# Shaping a minibinder against a DUF2384 protein

The target is a DUF2384 domain-containing protein from *Sandaracinobacteroides saxicola*. The site studied here spans helices and adjoining loops, mixing nonpolar side chains with polar and charged ones.

Target sequence: MLSSTLSNSVANSSQVVLSAARLADMLKIGMVELASLAGVSRATLSRKPTTPSADRALSPIARVLAMAADMSGSPERAALWFKHQPLPGWAGKTARDLIAEGRAQDVMDYLEAVRAGVHA

Starting 68-residue minibinder: SEKGQARFIVEMLKQASIWLETEGTEEAKSYAKEVIEAVKEKLEKNPSSDFNEVKKALKELEKALEKQ

All structures and binding outcomes were estimated computationally, and none was measured.

At the start, the binder's first helix lay along target Met71, Trp81, Pro88 and Val114, while its second faced target Arg77, Leu80 and His84. Each round edited the running best, and only improvements were carried forward.

## Around target Trp81 and Gln85

In round 1, p.Tyr31Met greatly reduced predicted binding. Binder Tyr31, on the second helix, had rested against target Leu80, His84 and Gln85 and hydrogen-bonded to Gln85. Methionine offers neither a ring nor a hydroxyl, and the variant could not be placed reliably.

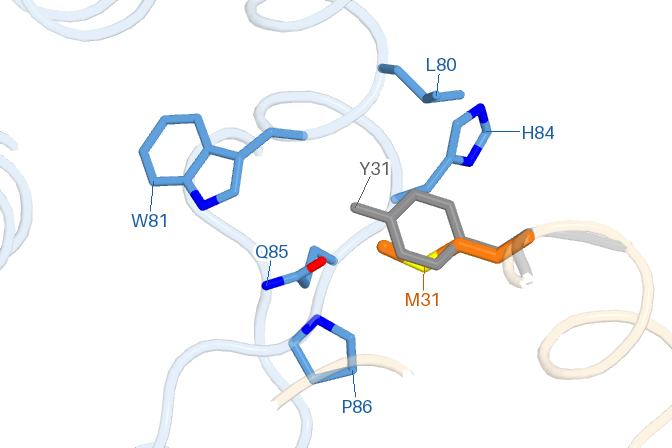
p.Tyr31Met laid onto the earlier pose near target Leu80, His84 and Gln85, with the old side chain gray, the new one orange and target residues blue. These views use one predicted model apiece and draw its polar contacts as dashes; only those that persist from model to model count as bonds in the text.

In round 2, p.Met12Val sharply weakened modelled binding to the target. Binder Met12, on the first helix, had leaned on target Trp81. No dependable pose emerged, perhaps because short, branched valine could not reach that ring.

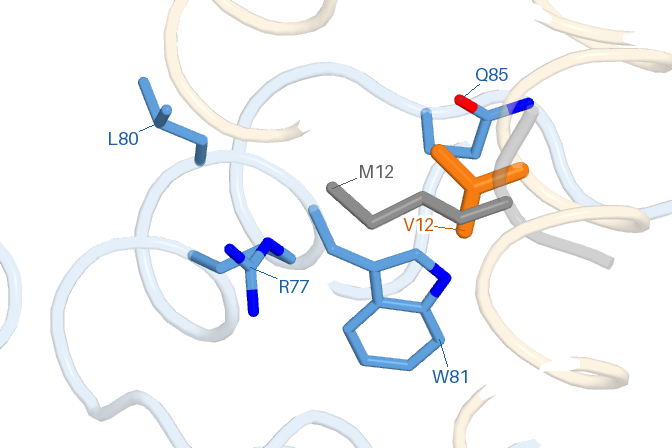
p.Met12Val beside target Arg77, Leu80, Trp81 and Gln85.

When introduced in round 3, p.Met12His/p.Glu34Asn severely impaired predicted binding. Binder Met12 had touched target Trp81, and binder Glu34, on the second helix, had touched target Leu80. The new arrangement was uncertain, and neither edit could be blamed alone.

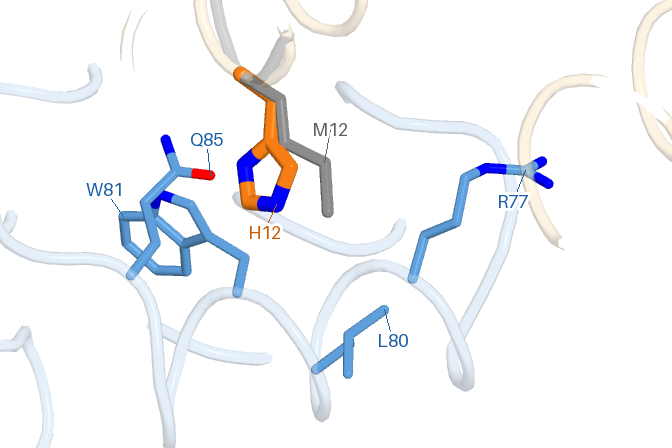
p.Met12His laid onto the earlier pose near target Leu80 and Trp81.

## The patch at target Tyr110 and Val114, and back to Gln85

Computed engagement of the target by the p.Glu11Trp variant waned steeply in round 4. Binder Glu11, on the first helix, had hydrogen-bonded to target Tyr110 and lain against Val114. Tryptophan gave no convincing complex and may have been too bulky here.

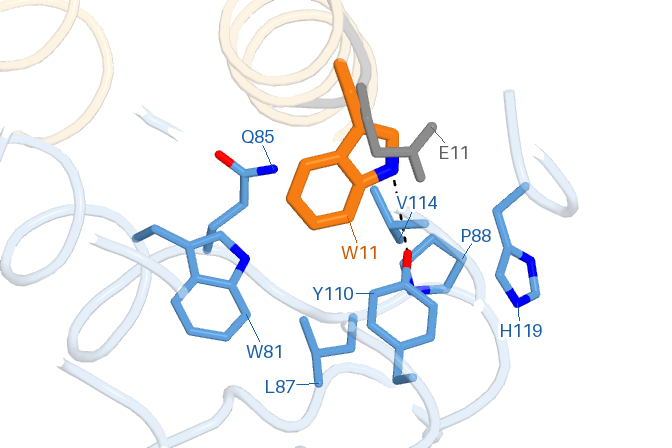
p.Glu11Trp among target Trp81, Tyr110, Val114 and His119.

With p.Tyr31Val, in round 5, the binder was expected to bind far worse. Valine probably could not span target Leu80, His84 and Gln85 as tyrosine had, and its side chain cannot hydrogen-bond. The pose was unresolved.

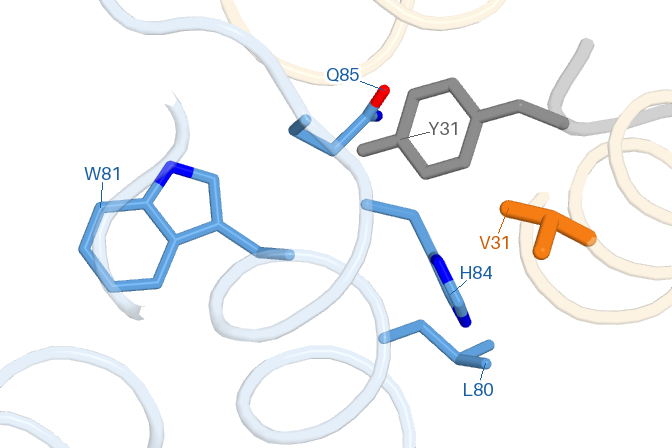
p.Tyr31Val facing target Leu80, His84 and Gln85.

In round 6, p.Arg7Ile boosted predicted binding and became part of the running best. Binder Arg7, on the first helix, had only grazed target Val114 and Arg115, whereas isoleucine settled against Val114. The benefit could have come from that nonpolar contact or from removing a positive charge near Arg115.

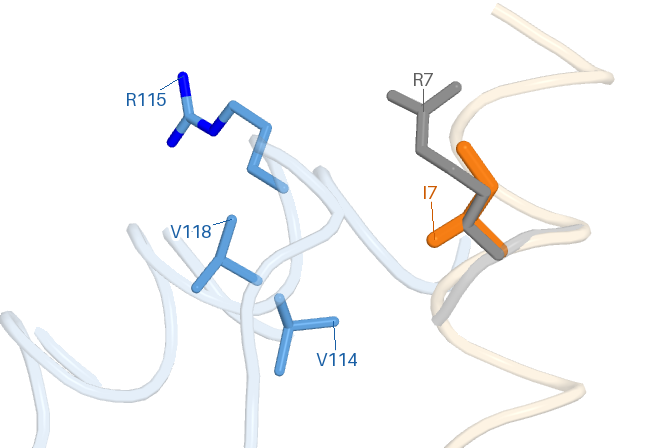
p.Arg7Ile beside target Val114, Arg115 and Val118.

## From target Met71 to the loop at Pro86 and Pro88

In round 7, p.Phe8Gln/p.Trp19Asp greatly weakened modelled binding. On the binder's first helix, Phe8 had nestled among target Met71, Ser72, Trp81 and Leu111, while Trp19 covered target Pro86. The polar replacements left no credible pose, plausibly through lost hydrophobic packing, although their separate effects remained unknown.

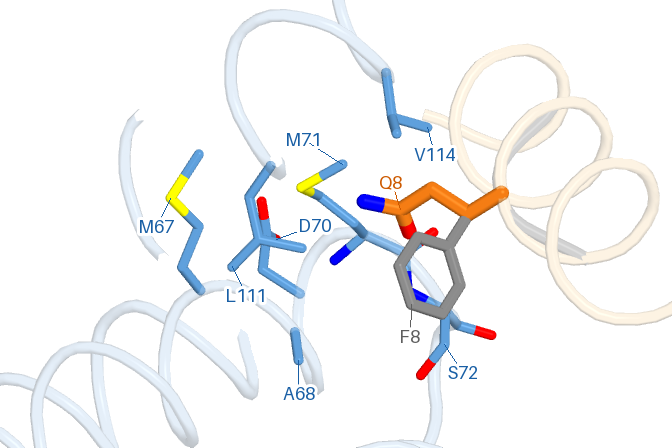
p.Phe8Gln laid onto the earlier pose near target Met71, Ser72 and Leu111.

Introducing p.Tyr31Glu in round 8 badly impaired predicted binding. Glutamate can accept hydrogen bonds, but it would put a charge beside target Leu80, where tyrosine's ring had sat. No clear pose formed, suggesting that polarity alone was insufficient.

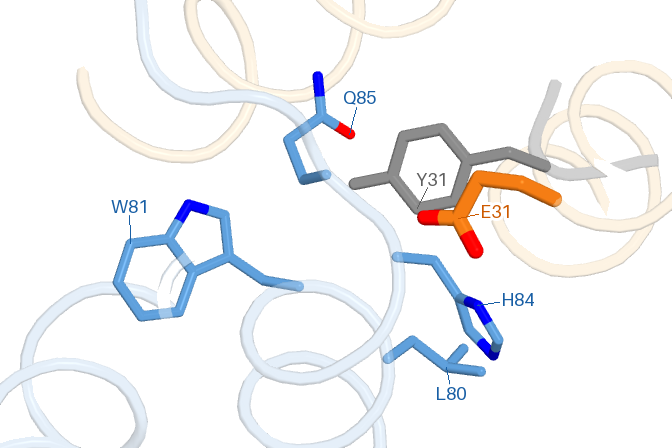
p.Tyr31Glu near target Leu80, His84 and Gln85.

Modelled engagement by the p.Gln15Arg variant fell sharply in round 9. Binder Gln15, on the first helix, had fitted against target loop residues Gln85 and Pro88. Arginine's length or charge may have been unwelcome, but without a trustworthy pose the cause stayed open.

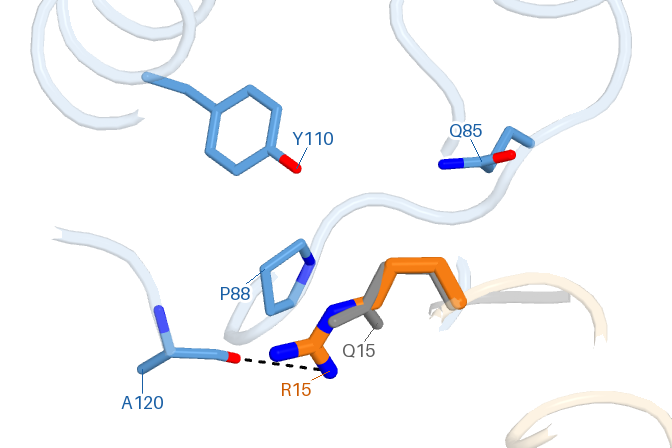
p.Gln15Arg with target Gln85, Pro88, Tyr110 and Ala120.

## Target Ser72, Arg77 and Leu80

With p.Gln5Phe, in round 10, the binder was predicted to bind much worse. Binder Gln5, early in the first helix, had met target Ser72 and Gly73. Phenylalanine yielded no reliable placement, possibly because its nonpolar ring offered nothing to the polar groups there.

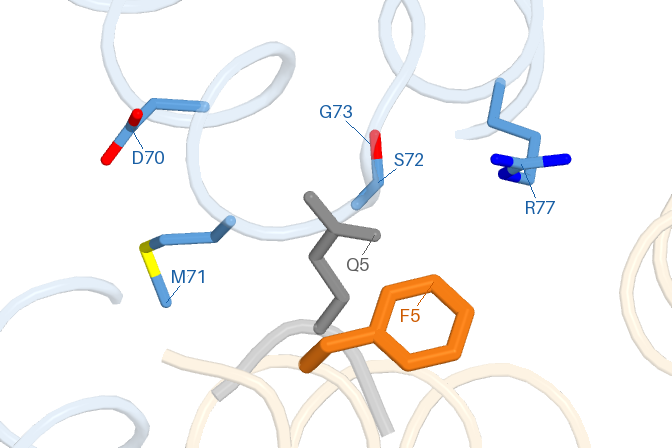
p.Gln5Phe near target Asp70, Ser72 and Gly73.

In round 11, p.Ala38Lys strongly reduced computed binding. Binder Ala38, on the second helix, had just brushed target Arg77. The variant's pose was uncertain, but repulsion between lysine and that arginine was a reasonable explanation.

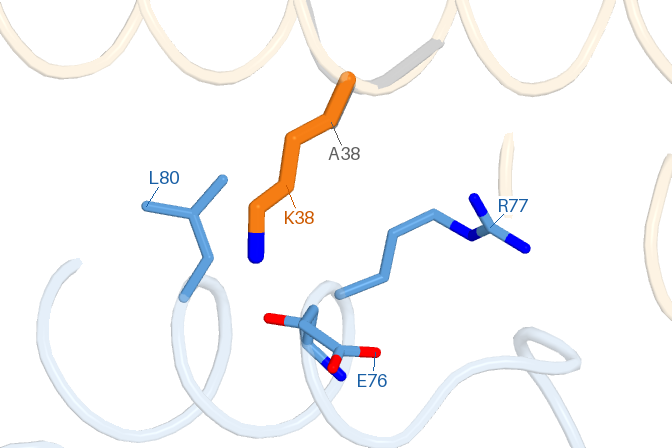
p.Ala38Lys laid onto the earlier pose near target Glu76, Arg77 and Leu80.

In round 12, p.Gln5His strengthened predicted binding and was kept. Histidine preserved the contacts with target Ser72 and Gly73 and added a hydrogen bond to the backbone of target Asp70. Elsewhere, binder Ala38 settled against target Arg77. Unlike phenylalanine, histidine has ring nitrogens that can hydrogen-bond, which probably suited this polar spot.

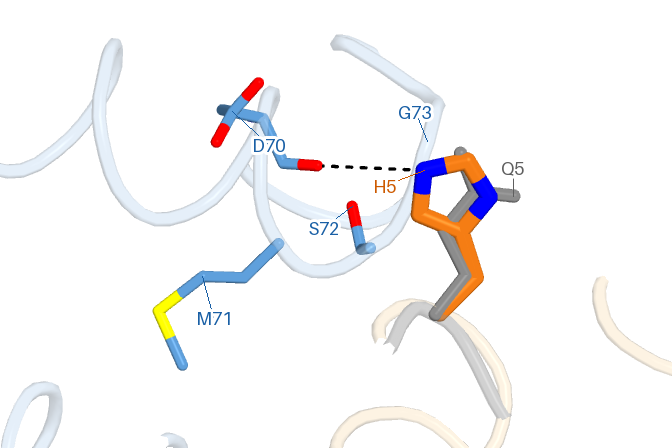
p.Gln5His beside target Asp70, Met71, Ser72 and Gly73.

When introduced in round 13, p.Tyr31Phe severely impaired modelled binding. The ring still lay against target Leu80, His84 and Gln85, but the hydrogen bond to Gln85 disappeared. A new backbone hydrogen bond between binder Met12 and target Gln85 did not compensate. Because phenylalanine is simply tyrosine without its hydroxyl, the comparison pointed to that group as critical.

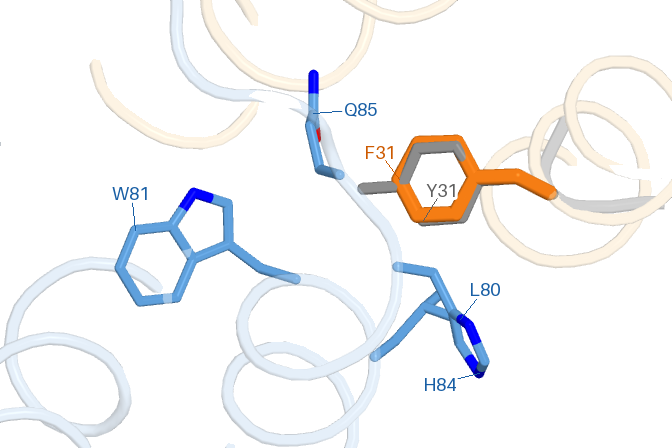
p.Tyr31Phe against target Leu80, His84 and Gln85.

Predicted engagement by the p.Ala38Gln variant intensified in round 14, making it the running best. Alanine had simply touched target Arg77, whereas glutamine formed a backbone hydrogen bond with it. A neutral polar residue apparently gained an interaction without bringing in lysine's positive charge.

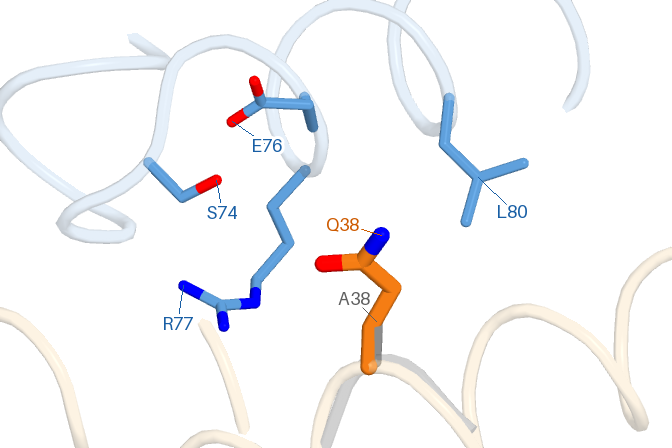
p.Ala38Gln near target Ser74, Glu76, Arg77 and Leu80.

## Across the face from target Val114 to Leu80

With p.Ile7Ala, in round 15, the binder was expected to bind about equally well, so isoleucine stayed. Alanine scarcely reached target Val114, and binder Ile9 lost touch with target Arg77, while binder His5 and Phe8 gained contacts with target Met71 and Ala68, respectively. Those shifts may have balanced out, or the earlier gain at position 7 may have come mainly from removing arginine.

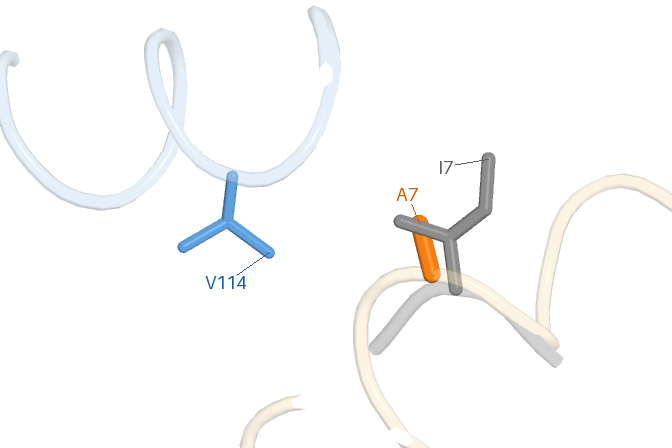
p.Ile7Ala opposite target Val114.

In round 16, p.Tyr31Leu greatly reduced predicted binding. Leucine is hydrophobic enough for target Leu80, but it could not supply tyrosine's hydrogen bond to target Gln85, which likely contributed to the lack of a well-defined pose.

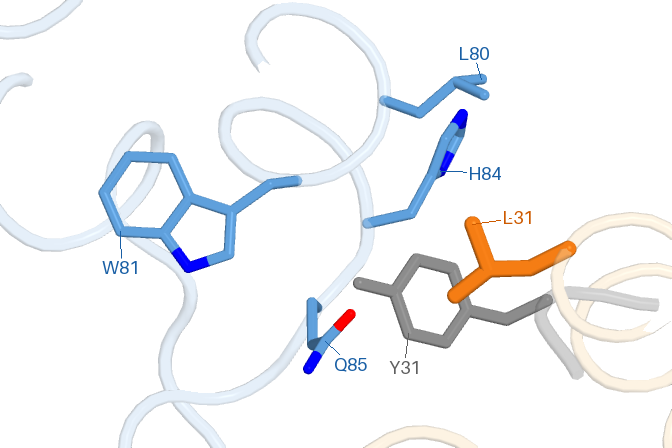
p.Tyr31Leu beside target Leu80, His84 and Gln85.

In round 17, p.Glu11Asn/p.Met12Trp strengthened modelled binding, and both edits were retained. Binder Asn11 kept the hydrogen bond to target Tyr110 and still touched Val114 and His119, though it gave up glutamate's packing against Tyr110 and hydrogen bond to His119. Binder Trp12 extended methionine's contacts with target Arg77 and Trp81 to include Leu80 and Gln85.

Elsewhere, binder His5 met target Met71, while binder Ile7, Ile9 and Gln15 lost their contacts with target Val114, Arg77 and Gln85, respectively. Tryptophan's broad ring may have outweighed these losses, but neither edit was tested alone.

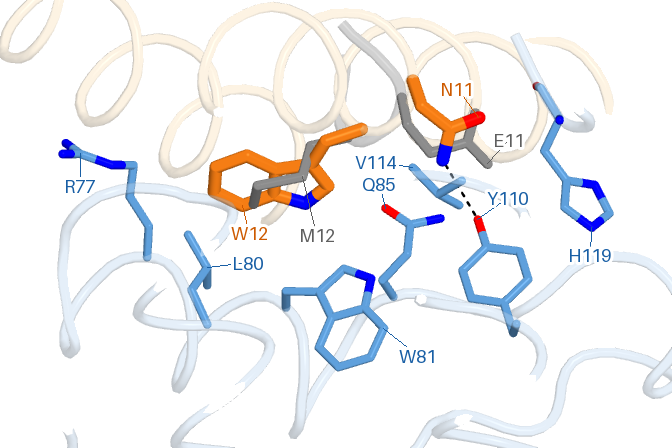
p.Glu11Asn/p.Met12Trp among target Arg77, Leu80, Trp81, Gln85 and Tyr110.

Introducing p.Asn11Trp in round 18 heavily impaired predicted binding. Tryptophan still hydrogen-bonded to target Tyr110 and lay against Trp81, Tyr110, Val114 and His119, while binder Trp12 lost contact with target Gln85. These contacts did not readily explain so large a drop, although crowding would fit tryptophan's failure here in round 4 as well.

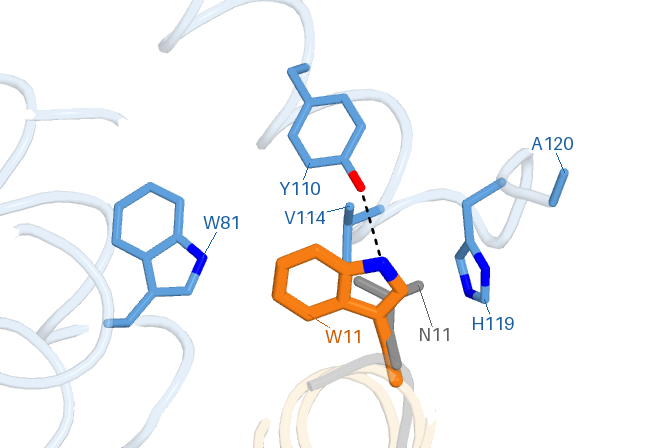
p.Asn11Trp near target Trp81, Tyr110, Val114 and His119.

## The whole interface

The best design came from round 17 and carried p.Gln5His/p.Arg7Ile/p.Glu11Asn/p.Met12Trp/p.Ala38Gln. It was predicted to bind far better than the start, with a confidently modelled interface.

Final sequence: SEKGHAIFIVNWLKQASIWLETEGTEEAKSYAKEVIEQVKEKLEKNPSSDFNEVKKALKELEKALEKQ

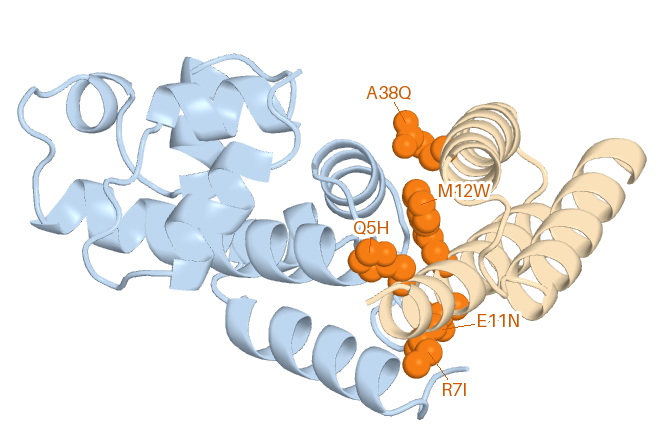
The final complex, with the target pale blue, the binder pale orange and side chains that differ from the start as orange spheres.

On the binder's second helix, the predictions favored Tyr31, with its ring against target Leu80 and His84 and its hydroxyl bonded to target Gln85. Every replacement tried there fared far worse. They also favored neutral, polar Gln38 beside target Arg77.

On the first helix, they favored His5 for hydrogen bonding to the target backbone, and compact, polar Asn11 at target Tyr110 paired with broad Trp12 over target Trp81. Binder Gln15 appeared worth keeping, as did the aromatic Phe8 and Trp19, which were only changed together. Position 7 accepted either isoleucine or alanine.

The predictions argued against the positive residues tried at binder positions 7, 15 and 38, as well as phenylalanine at 5, tryptophan at 11 and valine at 12.